Mutating a minibinder against a DUF1488 family protein

The binder covers a mixed surface on its target, a DUF1488 family protein from Alcaligenaceae. A helical stretch offers a tyrosine and charged side chains, polar loops lie alongside it, and leucines and a proline form a hydrophobic patch.

Target sequence: MGVDESVKYQISPARIIFSFHTAENQKVIAQVSLYALERLVGRELRNADMCLEAYVLHKEAIHSVVLDRRGTSDSELITVTLPDVLKIKLTANEASLDAS

Starting minibinder, 79 residues: SLSDYEITLLKVYILSPTKFRVIAYNKNGNKIYDLRRVLTRKEVKDLVEEIASALGKEVEFIPDPKYPNVLNIYFKPKQ

A model of the two together, with the target as the first chain:
Amino acid sequence: MGVDESVKYQISPARIIFSFHTAENQKVIAQVSLYALERLVGRELRNADMCLEAYVLHKEAIHSVVLDRRGTSDSELITVTLPDVLKIKLTANEASLDAS
Amino acid sequence: SLSDYEITLLKVYILSPTKFRVIAYNKNGNKIYDLRRVLTRKEVKDLVEEIASALGKEVEFIPDPKYPNVLNIYFKPKQ
């Protein structure tokens, strides 16, 4: 049982609702859409278990989007969306070119 | 550039009253997202609303001038 973090699948609209703690130990609650998750893994996600697995696999990238959009304010629930993750793919590819 | 990955158009292919396929394009007409699965009407609605909200844009629905089974959805600046 994770006391500090929670993860839930919601059916309508399909998404993962989650929480995590910042480096400053502030609890953040956010969401990531089915379409964002599918883009991150590159395939159809047909059920809750697949969506949860996709979230766990890409948790770091998803949390990074939340933190970037949240800034210093915590007044609004953030949903990581397909447009958000399309930008992640571009940024990651550019960084990996330098690494190789 | 980041604009190469920004959605400006969705083409919705109507396969039946309950089955749809969606492809997303950038401003240059390049495909940047192709859902490889058949979507329900609700899933299409949810996807469109998600994109419109994320971009802060209005949506315009225009039937494709050539193909009666294609609906074009443009994301336009709010007035």

At the start, binder I7, Y33, I51, A54 and L55 cover the patch formed by target L82, P83 and L86. Binder L47 rests against target Y35, while binder R37 and E50 supply polar contacts. All structures and binding outcomes here are computed, and only experiments could confirm them. Below, residues belong to the binder unless marked as the target's. Each mutant is made from, and compared with, the current lead, initially the starting design.

1. R37H/L47R comes out far behind in the prediction. In the lead, loop residue R37 forms a salt bridge with target E38 and touches target E44, while helical L47 meets target Y35. The mutant cannot be placed reliably. Histidine is shorter and mostly neutral, and arginine puts charge at a hydrophobic contact, so either could be responsible.

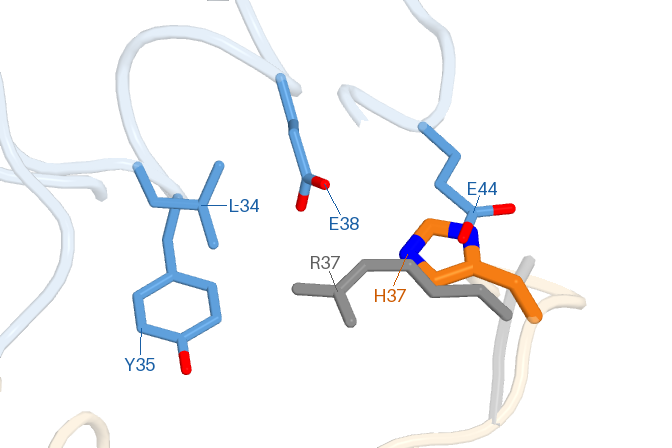
R37H overlaid on the lead's pose near target L34, Y35, E38 and E44, with the old side chain gray, the new one orange and target residues blue. In every panel, a dashed line is a polar contact in that particular model; some don't hold up in repeat predictions, and the text doesn't count them.

2. With Y33P/D64N, predicted binding is greatly reduced, and no dependable pose emerges. Y33, on the third strand, normally lies against target R39 and L82, whereas loop residue D64 has no lasting contact. Proline is the likelier cause, since it removes both the aromatic ring and a backbone NH useful for strand pairing.

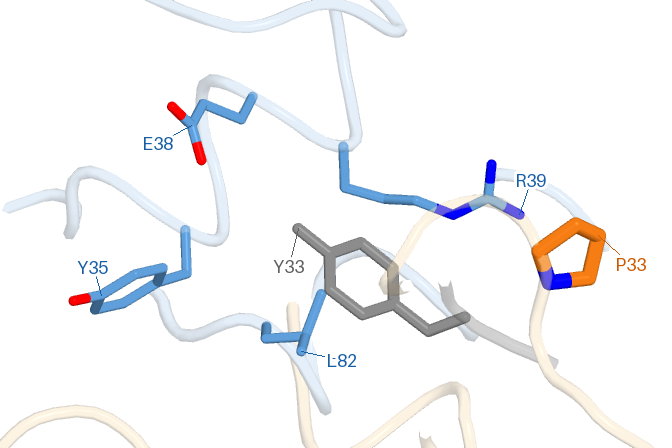
Y33P overlaid on the lead's pose beside target Y35, E38, R39 and L82.

3. L2I/E50Q scores far below the current lead. Helical E50 hydrogen-bonds to target S33 and the backbone of target L82, and touches target T81; L2 only grazes target L90. The mutant's placement is uncertain. Glutamine keeps the size of glutamate but trades an acceptor and a charge for a donor, which may not suit this site.

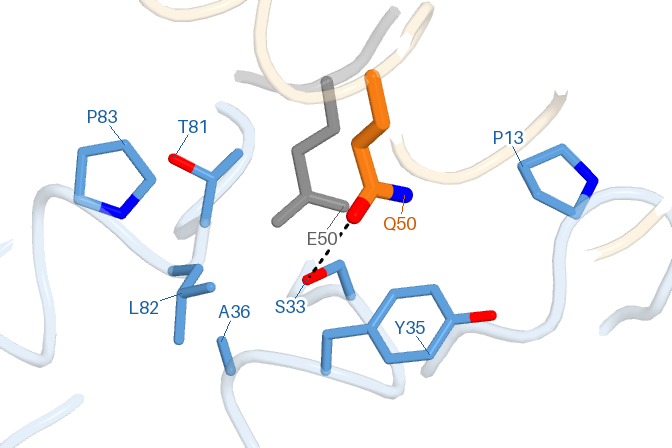
E50Q among target P13, S33, Y35, A36, T81, L82 and P83.

4. D34R/R36K improves the modelled interface and becomes the current lead. Strand position 34 makes no steady contact before or after. In the loop, R36 only brushes target G42, but K36 settles against target G42 and R43. Nearby, R37 gains a salt bridge to target E44 and a hydrogen bond to the backbone of target L45, and L39 meets target Y35. Lysine may let the loop seat more closely, though D34R could contribute indirectly.

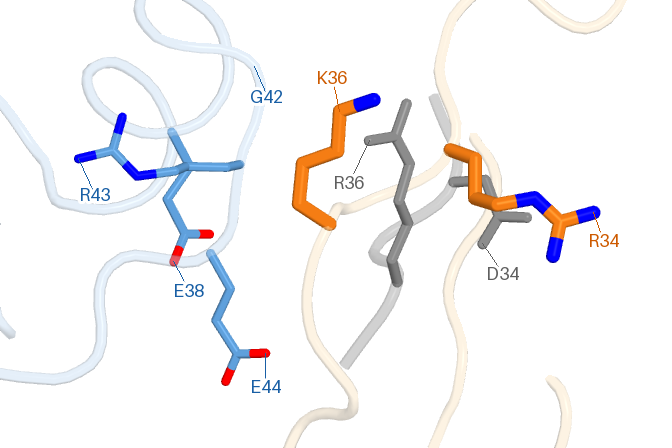
R36K and D34R with target E38, G42, R43 and E44.

5. Under Y33W/K36Y, the modelled interface deteriorates sharply. W33 keeps the tyrosine's contacts with target R39 and L82 but loses target L86. Y36 gives up the lysine's hold on target G42 and R43, and L39 leaves target Y35. The bulkier rings may displace this strand and loop.

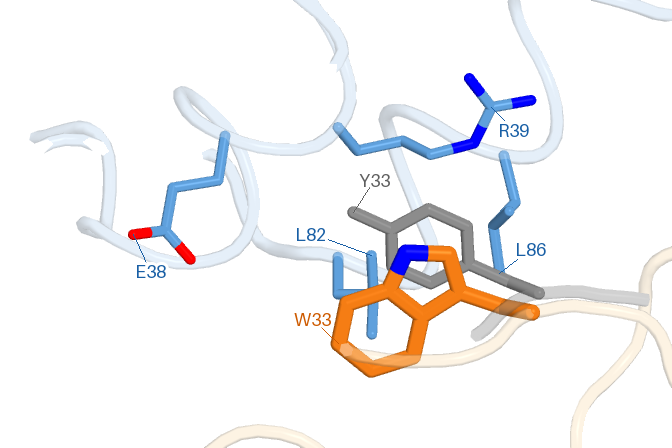
Y33W beside target E38, R39, L82 and L86.

6. L2I/E43I is much less likely to bind, by the model. Position 2 shifts from target T91 to target K87. At helical position 43, a backbone hydrogen bond to target Y35 gives way to nonpolar contact. L39 also loses that tyrosine, and K42 loses its hydrogen bond to target S12. A branched side chain may disturb the helix's seating, but L2I, shared with mutant 3, remains a suspect.

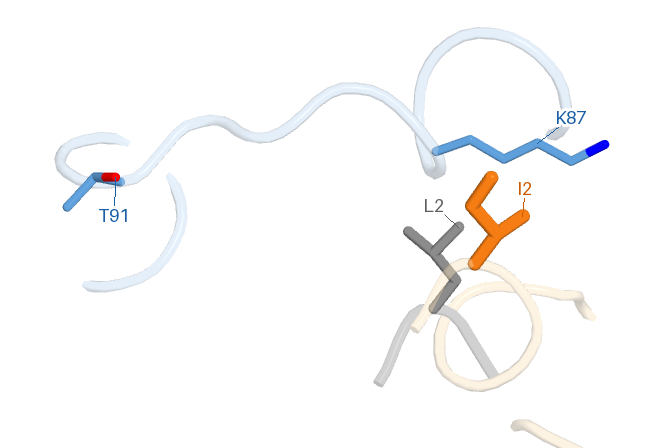
L2I near target K87 and T91.

7. S1H/E50W falls far behind in the prediction. In the lead, the S1 backbone hydrogen-bonds to target E94, and E50 links target S33, T81 and L82. The mutant has no trustworthy pose, but a large indole seems a poor substitute for a carboxylate that accepts hydrogen bonds.

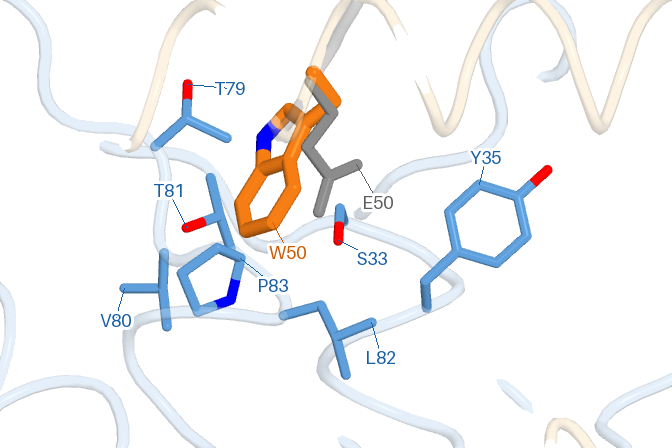
E50W overlaid on the lead's pose near target S33, Y35, T81, L82 and P83.

8. Predicted binding is improved for V22A/D46N, which becomes the current lead, retaining D34R/R36K. On the helix, N46 rests against target P13, which D46 only skims. Position 22, on the second strand, has no steady target contact in either form. Meanwhile, I7 loses target L82, and the K42 hydrogen bond to target S12 disappears. A neutral side chain may suit the proline better, although an internal effect of V22A is also possible.

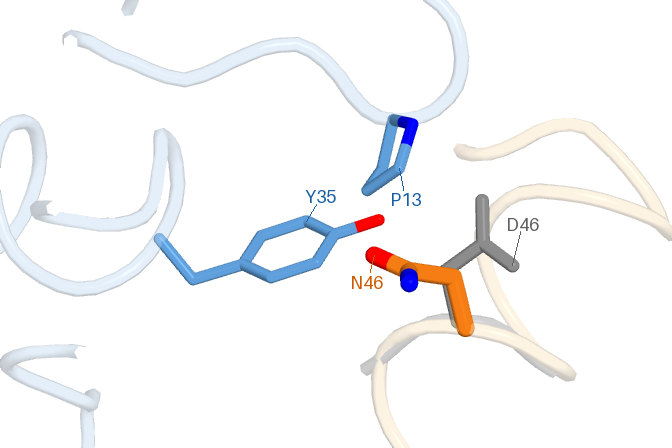
D46N beside target P13 and Y35.

9. K36R/A54G scores below the lead. R36 retains target G42 and R43 and adds a hydrogen bond to the backbone of target L97, while I7 regains target L82. However, A54 sits against target T81 and P83, and glycine keeps only a faint touch on the threonine. Losing the methyl group and loosening the helix may outweigh the gains.

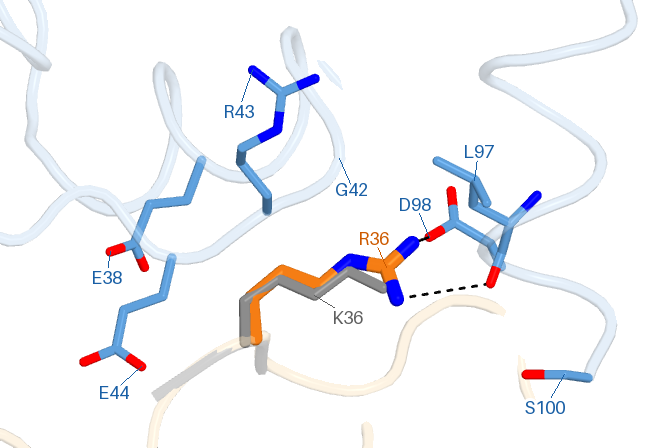
K36R with target E38, G42, R43, E44, L97, D98 and S100.

10. N30R/V38I leaves predicted binding essentially unchanged and is not carried forward. Neither loop position holds a steady target contact before or after mutation, which may explain the tolerance.

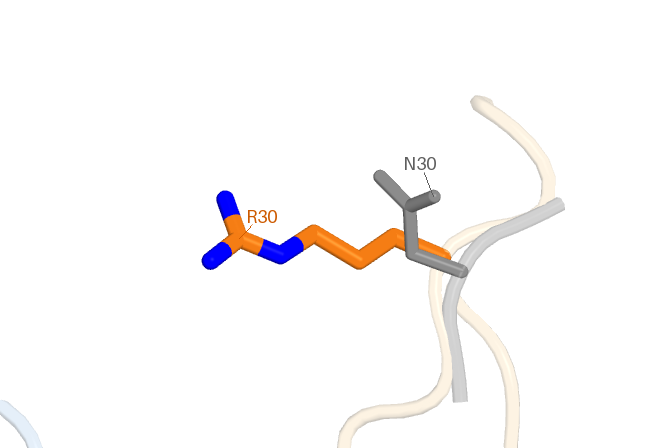
N30R, with no target residue close enough to draw.

11. L39M/K42Q comes out about level in the prediction, so the lead stays. Loop residue L39 leans on target Y35, which methionine hardly reaches. Glutamine drops the marginal contact of K42 with target S12. Both contacts appear secondary in this lead.

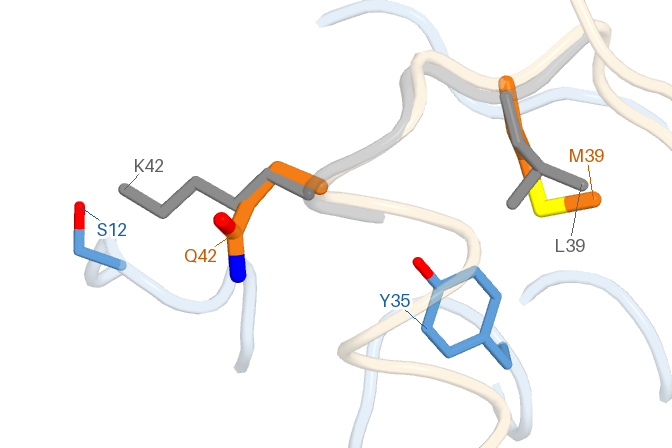
L39M and K42Q near target S12 and Y35.

12. S1N/L39M scores about the same as the lead and is not kept. Position 1 has no persistent contact as either serine or asparagine. M39 again only brushes target Y35, supporting the idea that looser contact here costs little.

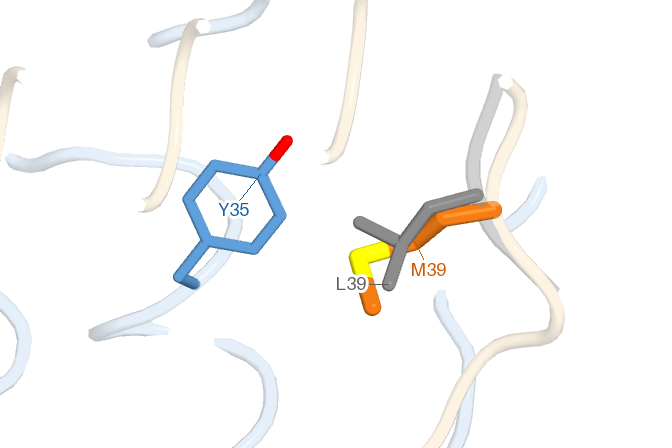
L39M beside target Y35.

13. For I7Y/Y33D, predicted binding is strongly reduced. In its loop, Y7 extends the isoleucine's contact with target L86 to target L82 and P83. D33 forms a salt bridge with target R39, but forfeits the tyrosine's hydrogen bond to that residue's backbone and its packing against target R39, L82 and L86. K36 also loses target G42 and R43. An ion pair apparently cannot replace the ring, though Y7 might also crowd the patch.

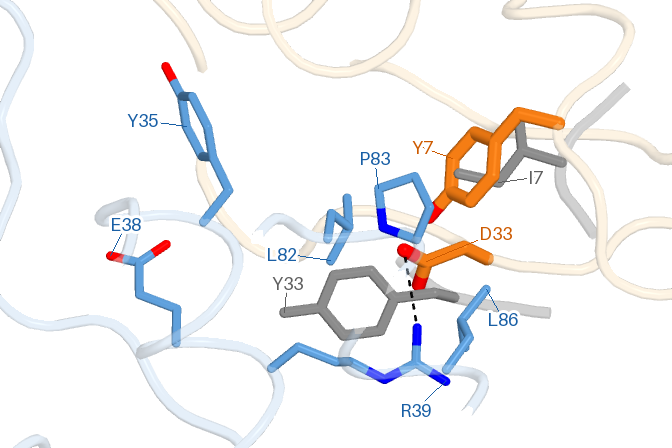
Y33D and I7Y with target Y35, E38, R39, L82, P83 and L86.

14. By the model, L35F/E50K is far less likely to bind, and its pose is unresolved. Loop residue L35 lightly touches target Y35 and L82 in the lead, where phenylalanine may be too large. Lysine cannot accept hydrogen bonds from target S33 and the L82 backbone as glutamate can, an explanation consistent with mutants 3 and 7.

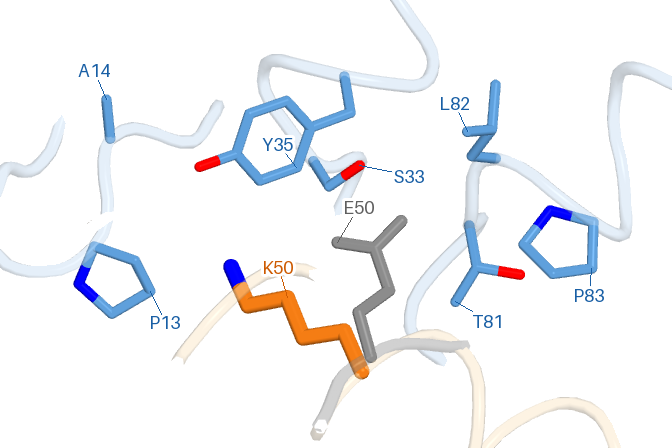
E50K overlaid on the lead's pose near target P13, S33, Y35, T81, L82 and P83.

15. With Y5F/K57A, the modelled interface holds roughly steady, and the lead is retained. Y5 grazes target L86, whereas F5 lies against target L90, and L55 loses target P83. Loop position 57 has no steady contact either way. The hydroxyl of Y5 seems dispensable.

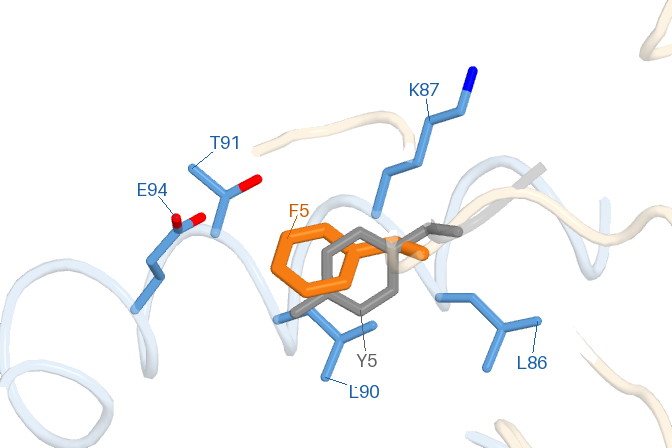
Y5F near target L86, K87, L90, T91 and E94.

16. I7L/E43R scores far below the lead. The firm contact of I7 with target L86 becomes a light touch on target L82 and L86. R43 preserves the backbone hydrogen bond to target Y35, but Y33 loses its bond to the backbone of target R39. These modest shifts do not fully explain so large a drop; the charge reversal may contribute.

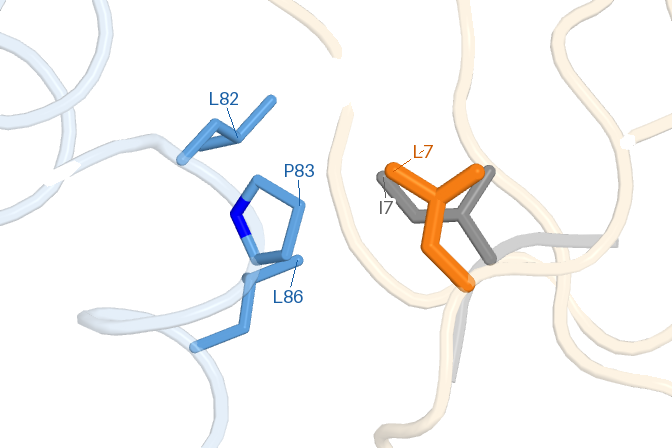
I7L beside target L82, P83 and L86.

17. Y5I/N46I is about as likely to bind as the lead, by the model, and is not adopted. Loop position 5 exchanges a faint contact with target L86 for a closer one with target K87. I46 meets target P13 as asparagine does, suggesting that the amide is not required.

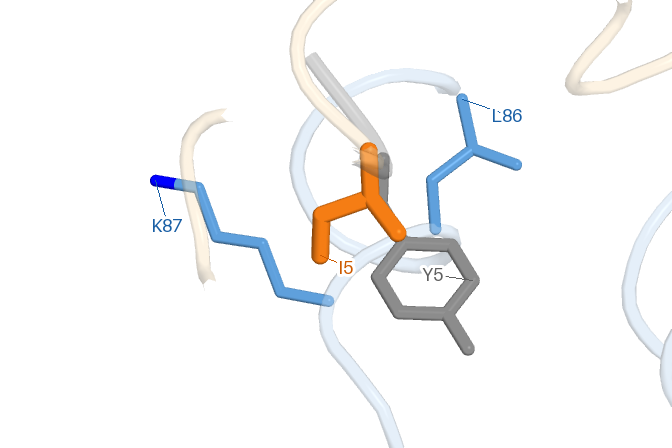
Y5I near target L86 and K87.

18. L35A/N46M makes the modelled interface deteriorate greatly. M46 keeps target P13, but A35 loses the leucine's light contacts with target Y35 and L82. Y33 lets go of target R39 and R37 loses target L34, although Y5 gains firmer contact with target L86. Since position 46 tolerates isoleucine, L35A is the likelier cause, perhaps because leucine braces its neighbours.

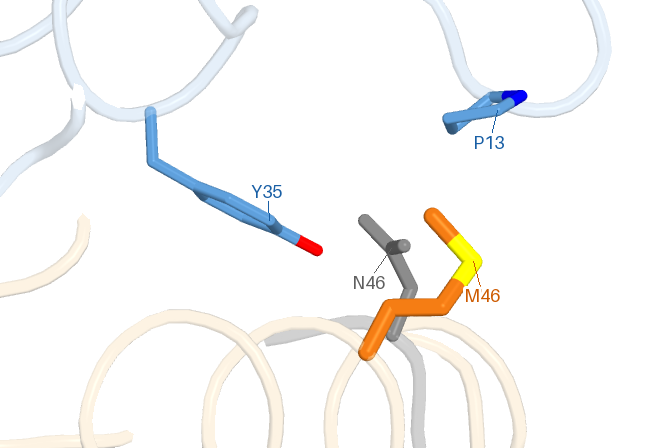
N46M beside target P13 and Y35.

19. Y33W/R37K comes out far behind in the prediction. W33 retains target L82 and L86 but loses target R39, backbone hydrogen bond included. K37 keeps the salt bridge to target E38, yet merely touches target E44 and no longer reaches target L34 or L45. K36 and L39 lose their contacts, while L35 gains target E38. Charge alone may not replace arginine's branched hydrogen-bonding group, but tryptophan could also account for the drop.

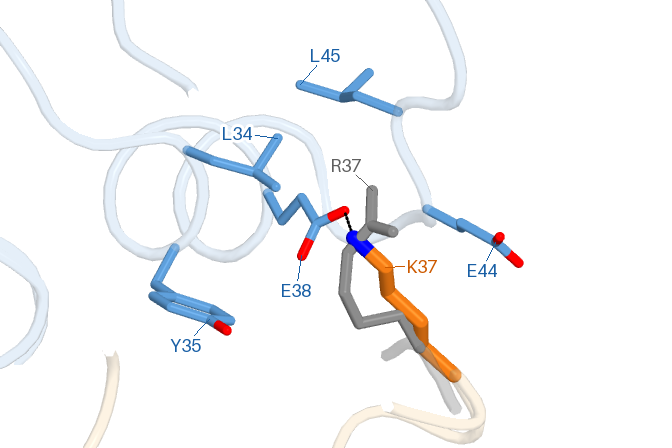
R37K with target L34, Y35, E38, E44 and L45.

The best design overall is mutant 8, carrying V22A/D34R/R36K/D46N. It scores far above the starting design, and its interface is predicted with confidence.

Final sequence: SLSDYEITLLKVYILSPTKFRAIAYNKNGNKIYRLKRVLTRKEVKNLVEEIASALGKEVEFIPDPKYPNVLNIYFKPKQ

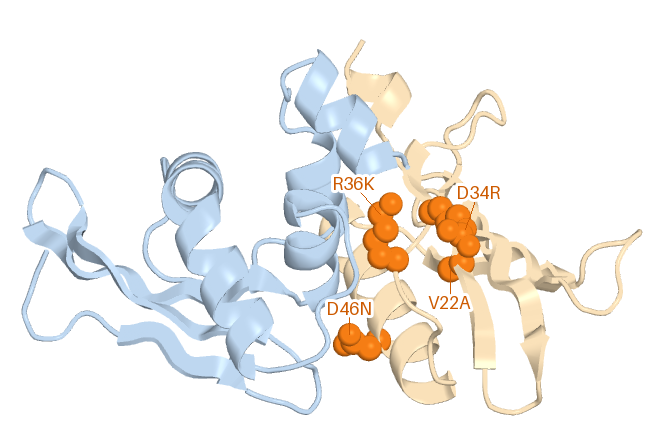
The final complex, with the target pale blue, the binder pale orange and the side chains changed by V22A/D34R/R36K/D46N as orange spheres.

Because every mutant pairs two mutations, preferences at single positions are inferences. The predictions favor three anchors. Tyrosine at 33 covers target R39, L82 and L86 while hydrogen-bonding to the R39 backbone. Arginine at 37 bridges target E38 and E44 and reaches the backbone of target L45. Glutamate at 50 hydrogen-bonds to target S33 and the backbone of target L82.

Around these anchors, the favored design keeps nonpolar side chains: I7 on target L86, L47 on target Y35, and I51, A54 and L55 on target P83. The predictions also favor lysine at 36 against target G42 and R43, a neutral residue such as asparagine or isoleucine at 46 beside target P13, and retaining L35 and E43. Positions 5, 30, 38, 39, 42 and 57 tolerate the substitutions tried. By the model, the changes to avoid are replacing an anchor, even with a similar residue, shrinking or enlarging L35, and introducing charge at 47 or glycine at 54 on the helix's hydrophobic face.